Editing a minibinder against Nitrincola phosphoglycolate phosphatase

The target was phosphoglycolate phosphatase from Nitrincola, possibly a single domain of it.

Target sequence: MSHFEMIIFDLDGTLLDTVEEVASAMNDALLESDLPGITLDQARSWVGKGAAHFLTQVLEHHQLQHAVDFDALLNLFYHHYELRSGTLSQLYPHVRESLETLRKSKRKLCVVSNKFKRGTDKVLRAHRLDHLFDDVFGGDSFEQKKPDPVAVHFLMQKHGVSPEQVLFIGDSSTDVATARNAGVEVWVVPYGYNHGEAVEKSMPDSIIDDFSVMLHRLSCA

Starting binder sequence: MFEEYKKYFESLSDEELKEAFKKVTKEMVEAFEKAPDPEERAEYKEKSAMYRAEYKVKREREAQ

Predicted starting complex, target first:
Amino acid sequence: MSHFEMIIFDLDGTLLDTVEEVASAMNDALLESDLPGITLDQARSWVGKGAAHFLTQVLEHHQLQHAVDFDALLNLFYHHYELRSGTLSQLYPHVRESLETLRKSKRKLCVVSNKFKRGTDKVLRAHRLDHLFDDVFGGDSFEQKKPDPVAVHFLMQKHGVSPEQVLFIGDSSTDVATARNAGVEVWVVPYGYNHGEAVEKSMPDSIIDDFSVMLHRLSCA
Amino acid sequence: MFEEYKKYFESLSDEELKEAFKKVTKEMVEAFEKAPDPEERAEYKEKSAMYRAEYKVKREREAQ
Repeated sequence: MSHFEMIIFDLDGTLLDTVEEVASAMNDALLESDLPGITLDQARSWVGKGAAHFLTQVLEHHQLQHAVDFDALLNLFYHHYELRSGTLSQLYPHVRESLETLRKSKRKLCVVSNKFKRGTDKVLRAHRLDHLFDDVFGGDSFEQKKPDPVAVHFLMQKHGVSPEQVLFIGDSSTDVATARNAGVEVWVVPYGYNHGEAVEKSMPDSIIDDFSVMLHRLSCA
Repeated sequence: MFEEYKKYFESLSDEELKEAFKKVTKEMVEAFEKAPDPEERAEYKEKSAMYRAEYKVKREREAQ
């Protein structure tokens, strides 16, 4: 447990409850385009695999995939998403205290999100979390996003850690798959966004009820 | 460029591939961090293509 030298966190559904601002941004873009909106529950089911995937799910749901300029609507979504990032998000219980405690150790703390980099940075800054992380990557930081392991391989090489020294903390099957592809351990929280399915079905190494449980298990002695 | 890199990595033994993966990943990290301007990302793009080709070969061997 305490042998982890680097801890990688997902953002949405792990550190911060952001689905309301993401859904609002999608609905802003849809309304501006005279298209039907989506519900918060639909957004909760479709987020986590990147903006293009999210928009694809929206358009398939409305049977509009052949009736719209996808790239134009995606760009409009990014515009509204950047504006709304950090405006309706909330930290999950114990997250700030746990990260501050972990920062006092010599561990590397990183964020790897499928949210675009500028939005990821803006949300972290809005909650004054940005200074707690050694590295932050968004879905557009590399040519491939999660579940591709490139961000994890990059961080392992950059920080000189072996796979056995890395812990990935997330909330979804995408995070579990990322950790498996990278050969690292993965713990998940049950309160995030897992595409309408119980995250236990993704077979994480552990389920942690919240960050206070995570901190206890890591033993910051 | 990807296909040429992939053919090269396919020619390596498993041990050679492991060493090549470490080297390519290190070079990719160095190139990423040396790109002060977005338009000066050519070295990173090349190293990223090499990483991708090698990772694909590694995954194909693991699936055998």

All structures and binding changes here came from computational prediction, and none was measured.

In this binder, R59A was predicted to reduce binding. The binder's R59, on helix 3, had formed a hydrogen bond with the target's N181, and alanine, too short to reach and lacking a polar group, made no lasting contact. The binder's F32 also lost its contact with the target's F137, so the cost may have extended beyond the missing bond. The starting design remained the baseline.

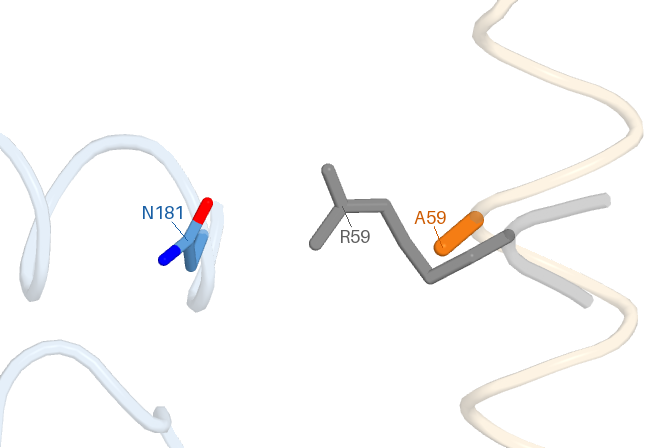
R59A beside the target's N181, with the old side chain in gray, the new one in orange and target residues in blue. Throughout, dashed lines are the polar contacts of just the one model drawn; the text goes by what most predictions agree on, which may be fewer bonds.

F32Y, on helix 2, greatly weakened predicted binding to the target. The binder's F32 had rested against an aromatic patch formed by the target's F137, F142 and F154. With tyrosine, the model could not place the binder reliably, leaving no new contacts to inspect. Tyrosine adds a hydroxyl, which can be awkward among nonpolar rings, but this result could not establish that as the cause. The edit was dropped.

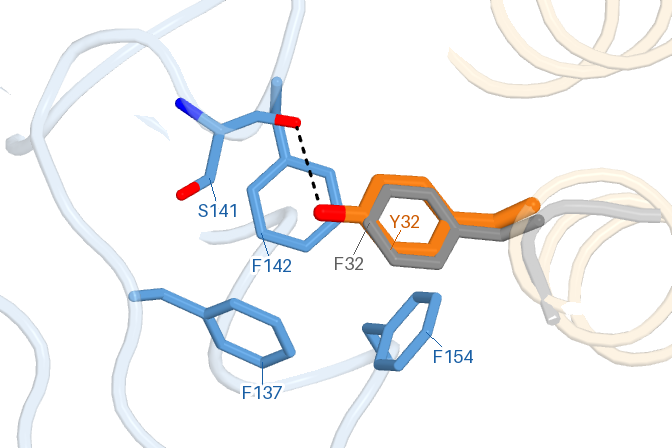
F32Y with the target's F137, S141, F142 and F154.

Together, F2Y and E54S were predicted to help binding a great deal. Neither position 2, on binder helix 1, nor position 54, on helix 3, held a steady contact with the target before or after, and the binder's R52 actually lost its salt bridge to the target's D148. The contacts therefore did not explain the gain, and neither edit could be credited alone. Both entered the new baseline.

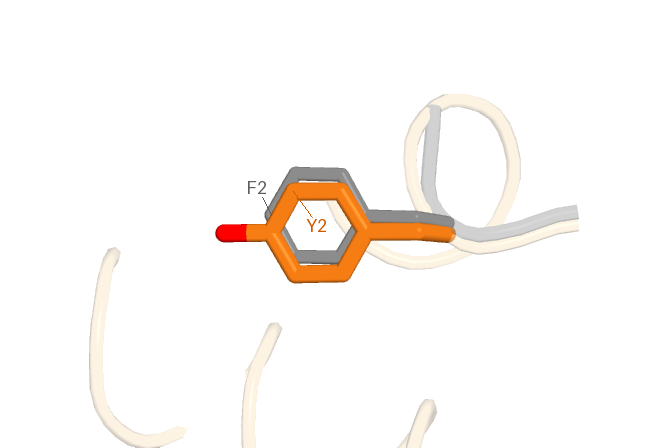
F2Y, with no target residue close enough to be drawn.

According to the structural model, E39S with Y51E sharply decreased binding to the target. The binder's E39 sat in a loop without a regular target contact, whereas its Y51, on helix 3, had lain against the target's V150 and H153 and hydrogen-bonded to H153. The edited binder had no dependable pose. Exchanging a broad ring for a negative charge beside a valine seemed the likelier cause, although the edits were not separated. Neither was kept.

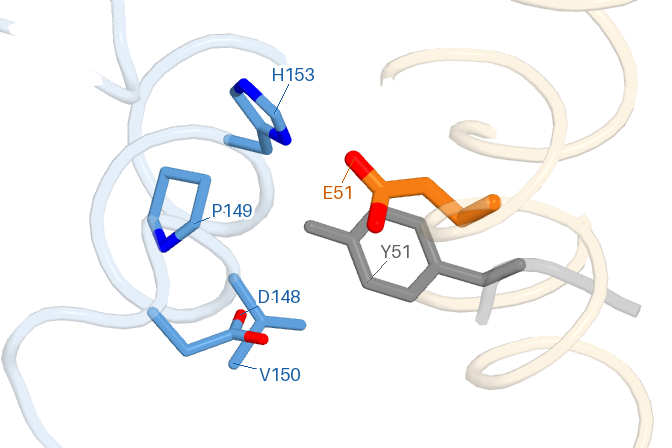
Y51E with the target's D148, P149, V150 and H153.

For predicted binding to the target, F32Y was roughly neutral when tried on the baseline carrying F2Y and E54S. This time the binder's Y32 lay against the target's F137, F142 and F154, just as phenylalanine had. The patch could evidently accommodate a hydroxyl in the model, so the earlier loss could not be read as a general rule against tyrosine. The contacts did not reveal why the two backgrounds differed. The baseline retained F32.

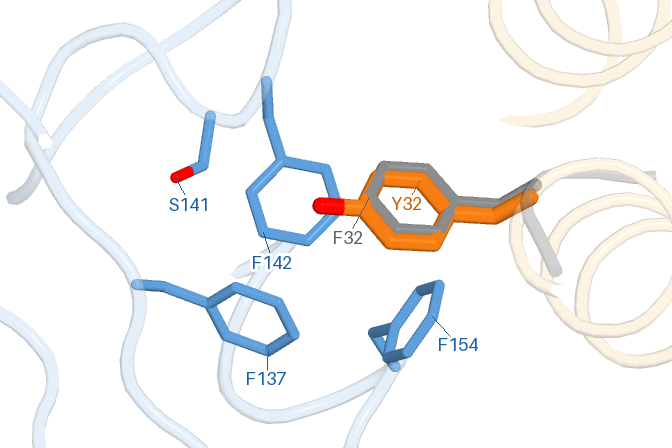
F32Y among the target's F137, S141, F142 and F154.

Against the baseline, K26D likely lost on predicted binding. The binder's K26, on helix 2, had leaned on the target's Q157. Aspartate still touched Q157, and the binder's M28 even gained a contact with the target's F154, so no vanished contact accounted for the result. Aspartate is shorter, opposite in charge and less suited to a helix than lysine, and any of these might have mattered. K26 stayed.

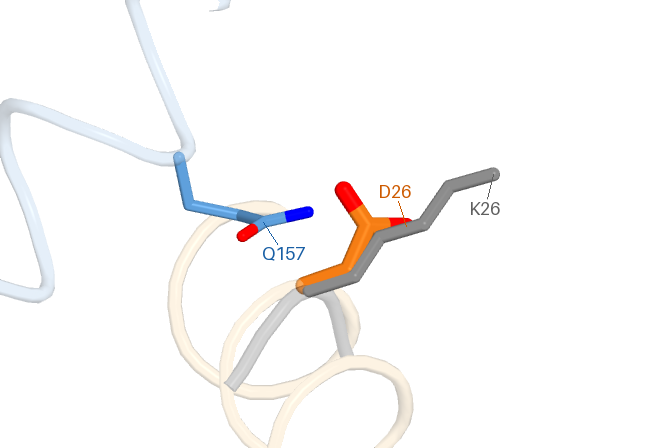
K26D next to the target's Q157.

In this binder, Y5W with K56R did not appreciably alter computed binding. Position 5, on binder helix 1, and position 56, on helix 3, had no persistent target contacts in either design. Each edit also preserved the character of its residue, aromatic in one case and positive in the other, which was consistent with a tie. The baseline was unchanged.

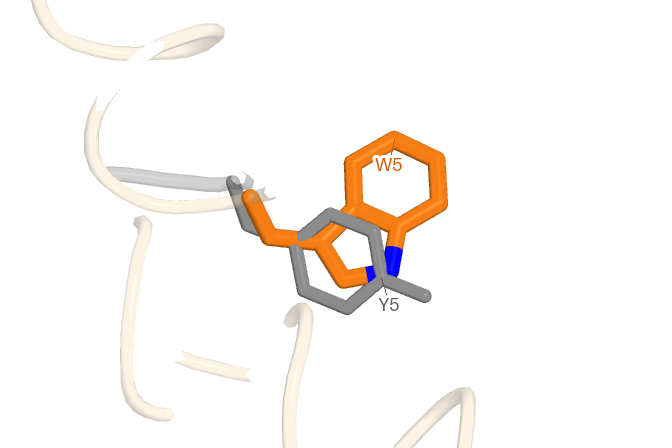
Y5W, with no target residue near enough to show.

The pairing of T25S and Y44K weakened modelled binding considerably. The binder's T25, on helix 2, had sat against the target's H153 and Q157, while its Y44, on helix 3, only grazed the target's F142 and E143. No trustworthy pose emerged after the edits. Serine lacks threonine's methyl group, and lysine replaces a ring with a flexible charged chain, so either could have loosened the fit. Both were discarded.

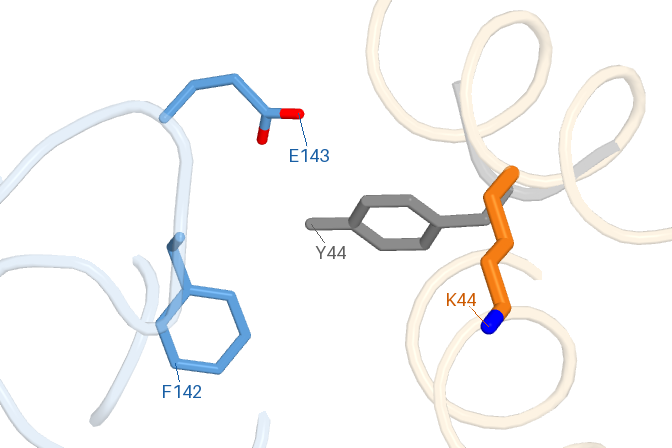
Y44K near the target's F142 and E143, with the variant overlaid on the earlier design's pose.

The E33S change was predicted to hurt binding badly. The binder's E33, on helix 2, had packed against the target's K158 and formed a salt bridge with it. Serine, short and uncharged, kept neither interaction. Because this edit came alone, it pointed directly to position 33, probably to glutamate's combination of reach and negative charge. E33 was retained.

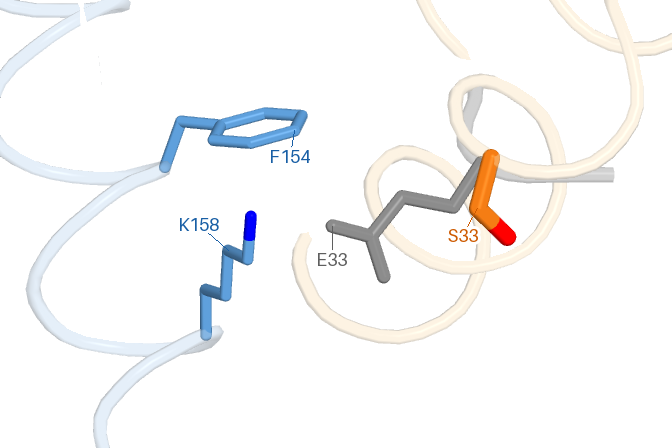
E33S with the target's F154 and K158.

According to the structural model, F21H greatly decreased binding to the target. The binder's F21, on helix 2, had rested on the target's H153, which the replacement histidine only brushed. Histidine is also aromatic, but smaller and more polar, suggesting that this position needed a larger, more hydrophobic ring. The edit was not carried forward.

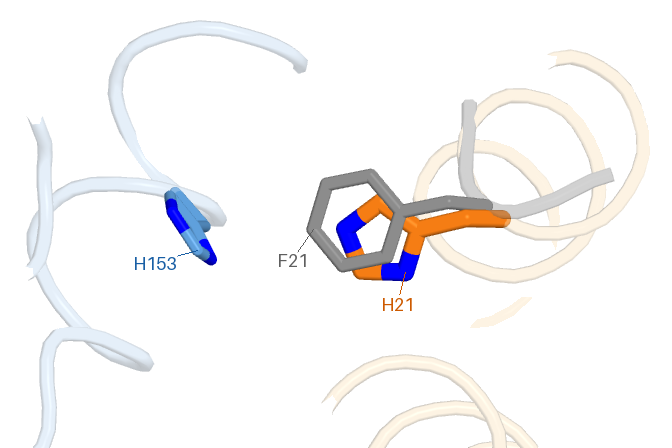
F21H beside the target's H153.

For binding to the target, E33T was predicted to be strongly detrimental. Like serine, threonine at binder position 33 gave up both the packing and the salt bridge with the target's K158. Its extra methyl supplied neither glutamate's length nor its charge. The two results supported the same reading, though they could not say which property mattered more. The baseline again kept E33.

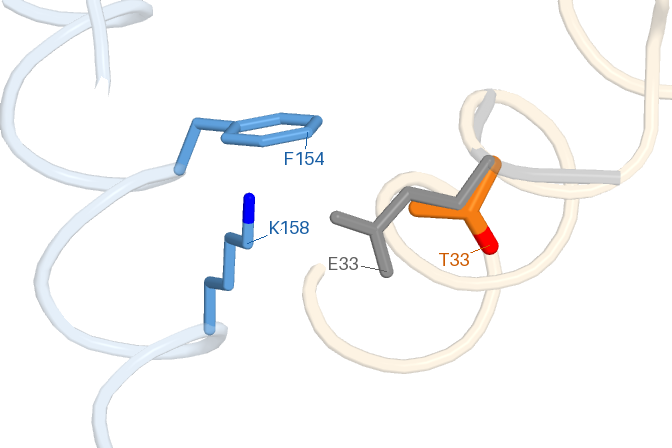
E33T with the target's F154 and K158.

Against the baseline, Y44L with R59I likely lost by a wide margin on computed binding. On binder helix 3, leucine gave up Y44's glancing contact with the target's F142 and E143, and isoleucine gave up R59's hydrogen bond to the target's N181. The binder's E33 also stopped packing against the target's K158. The result agreed with R59A in suggesting a role for arginine's long, polar side chain, but the loss could not be divided between the edits. Neither was adopted.

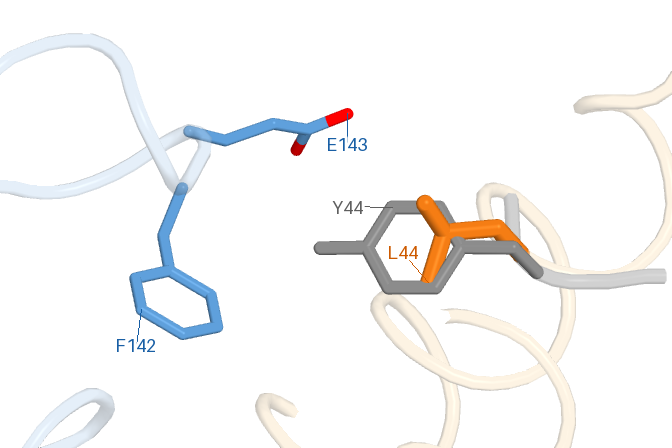
Y44L near the target's F142 and E143.

In this binder, R41S was predicted to boost binding. Position 41 lay in a binder loop, and neither arginine nor serine there touched the target consistently. Elsewhere, the binder's R52, on helix 3, gained packing against the target's Q144 and recovered its salt bridge to the target's D148. The benefit may thus have been indirect, perhaps through a small shift in how helix 3 sat. R41S joined F2Y and E54S in the baseline.

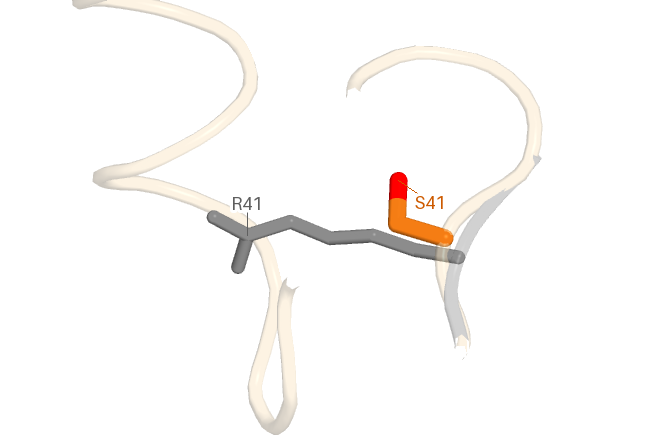
R41S, with no target residue close enough to be drawn.

F32L markedly weakened predicted binding to the target. The binder's F32 had nestled against the target's F137, F142 and F154, and with leucine the model found no convincing placement. Leucine is hydrophobic but lacks a flat aromatic face, so ring shape may have mattered. Tyrosine's mixed results cautioned that a ring alone was no guarantee. F32 stayed.

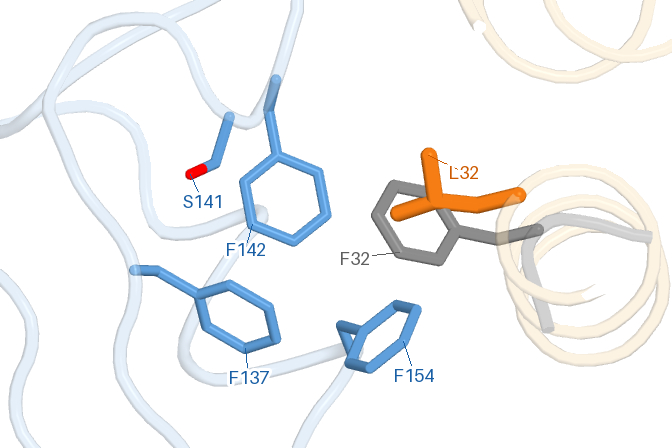
F32L with the target's F137, S141, F142 and F154.

The combined K26S and V29N change was predicted to hurt binding severely. On binder helix 2, K26 had contacted the target's Q157, and V29 had fitted against the target's F154, Q157 and K158. The resulting pose was too uncertain to give contacts. Asparagine would put a polar amide against a phenylalanine, and serine would shorten the reach toward Q157, but neither explanation was isolated. Both edits were dropped.

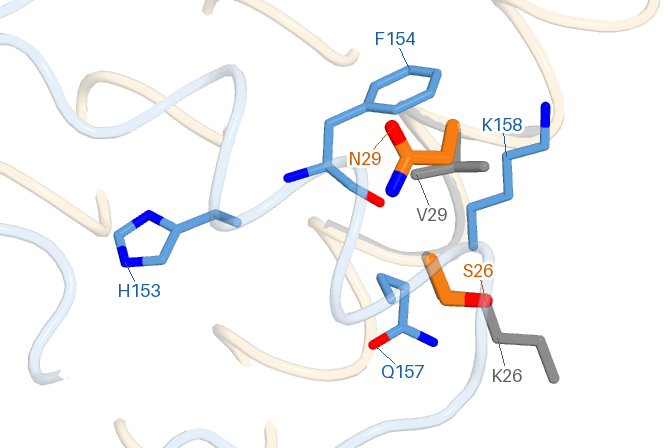
V29N and K26S with the target's H153, F154, Q157 and K158, the variant overlaid on the earlier design's pose.

The best design overall carried F2Y, R41S and E54S. Its predicted binding was far better than that of the start, and its interface was modelled with confidence.

Final binder sequence: MYEEYKKYFESLSDEELKEAFKKVTKEMVEAFEKAPDPEESAEYKEKSAMYRASYKVKREREAQ

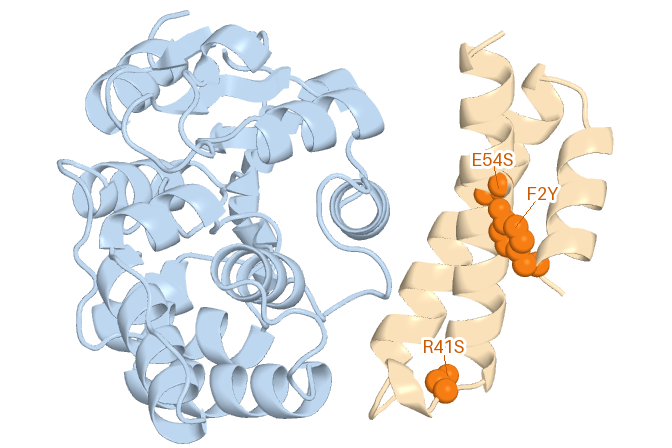
The whole final complex, with the target in pale blue, the binder in pale orange and side chains that differ from the start as orange spheres.

The predictions favored a binder whose helices 2 and 3 covered the target's helical stretch from P149 to K158 and the neighbouring aromatic patch. On helix 2, they favored phenylalanine at 21 against the target's H153, phenylalanine at 32 against its F137, F142 and F154, glutamate at 33 for its K158, and lysine over aspartate at 26 beside its Q157. On helix 3, they favored arginine at 59, reaching the target's N181.

The binder's T25, compact nonpolar V29 and aromatic, hydrogen-bonding Y51 also appeared worth keeping, though they were changed only alongside other edits. Its M28 on the target's V150, R52 on Q144 and D148, and Y55 on P149 and H153 completed the interface but were never edited.

The predictions argued against short neutral residues at binder position 33, histidine at 21, leucine at 32 and removing the arginine at 59, while tyrosine at 32 offered a tie at best. Every predicted gain came from positions without steady target contacts, so the results favored preserving the contacting side chains and exploring the binder around them.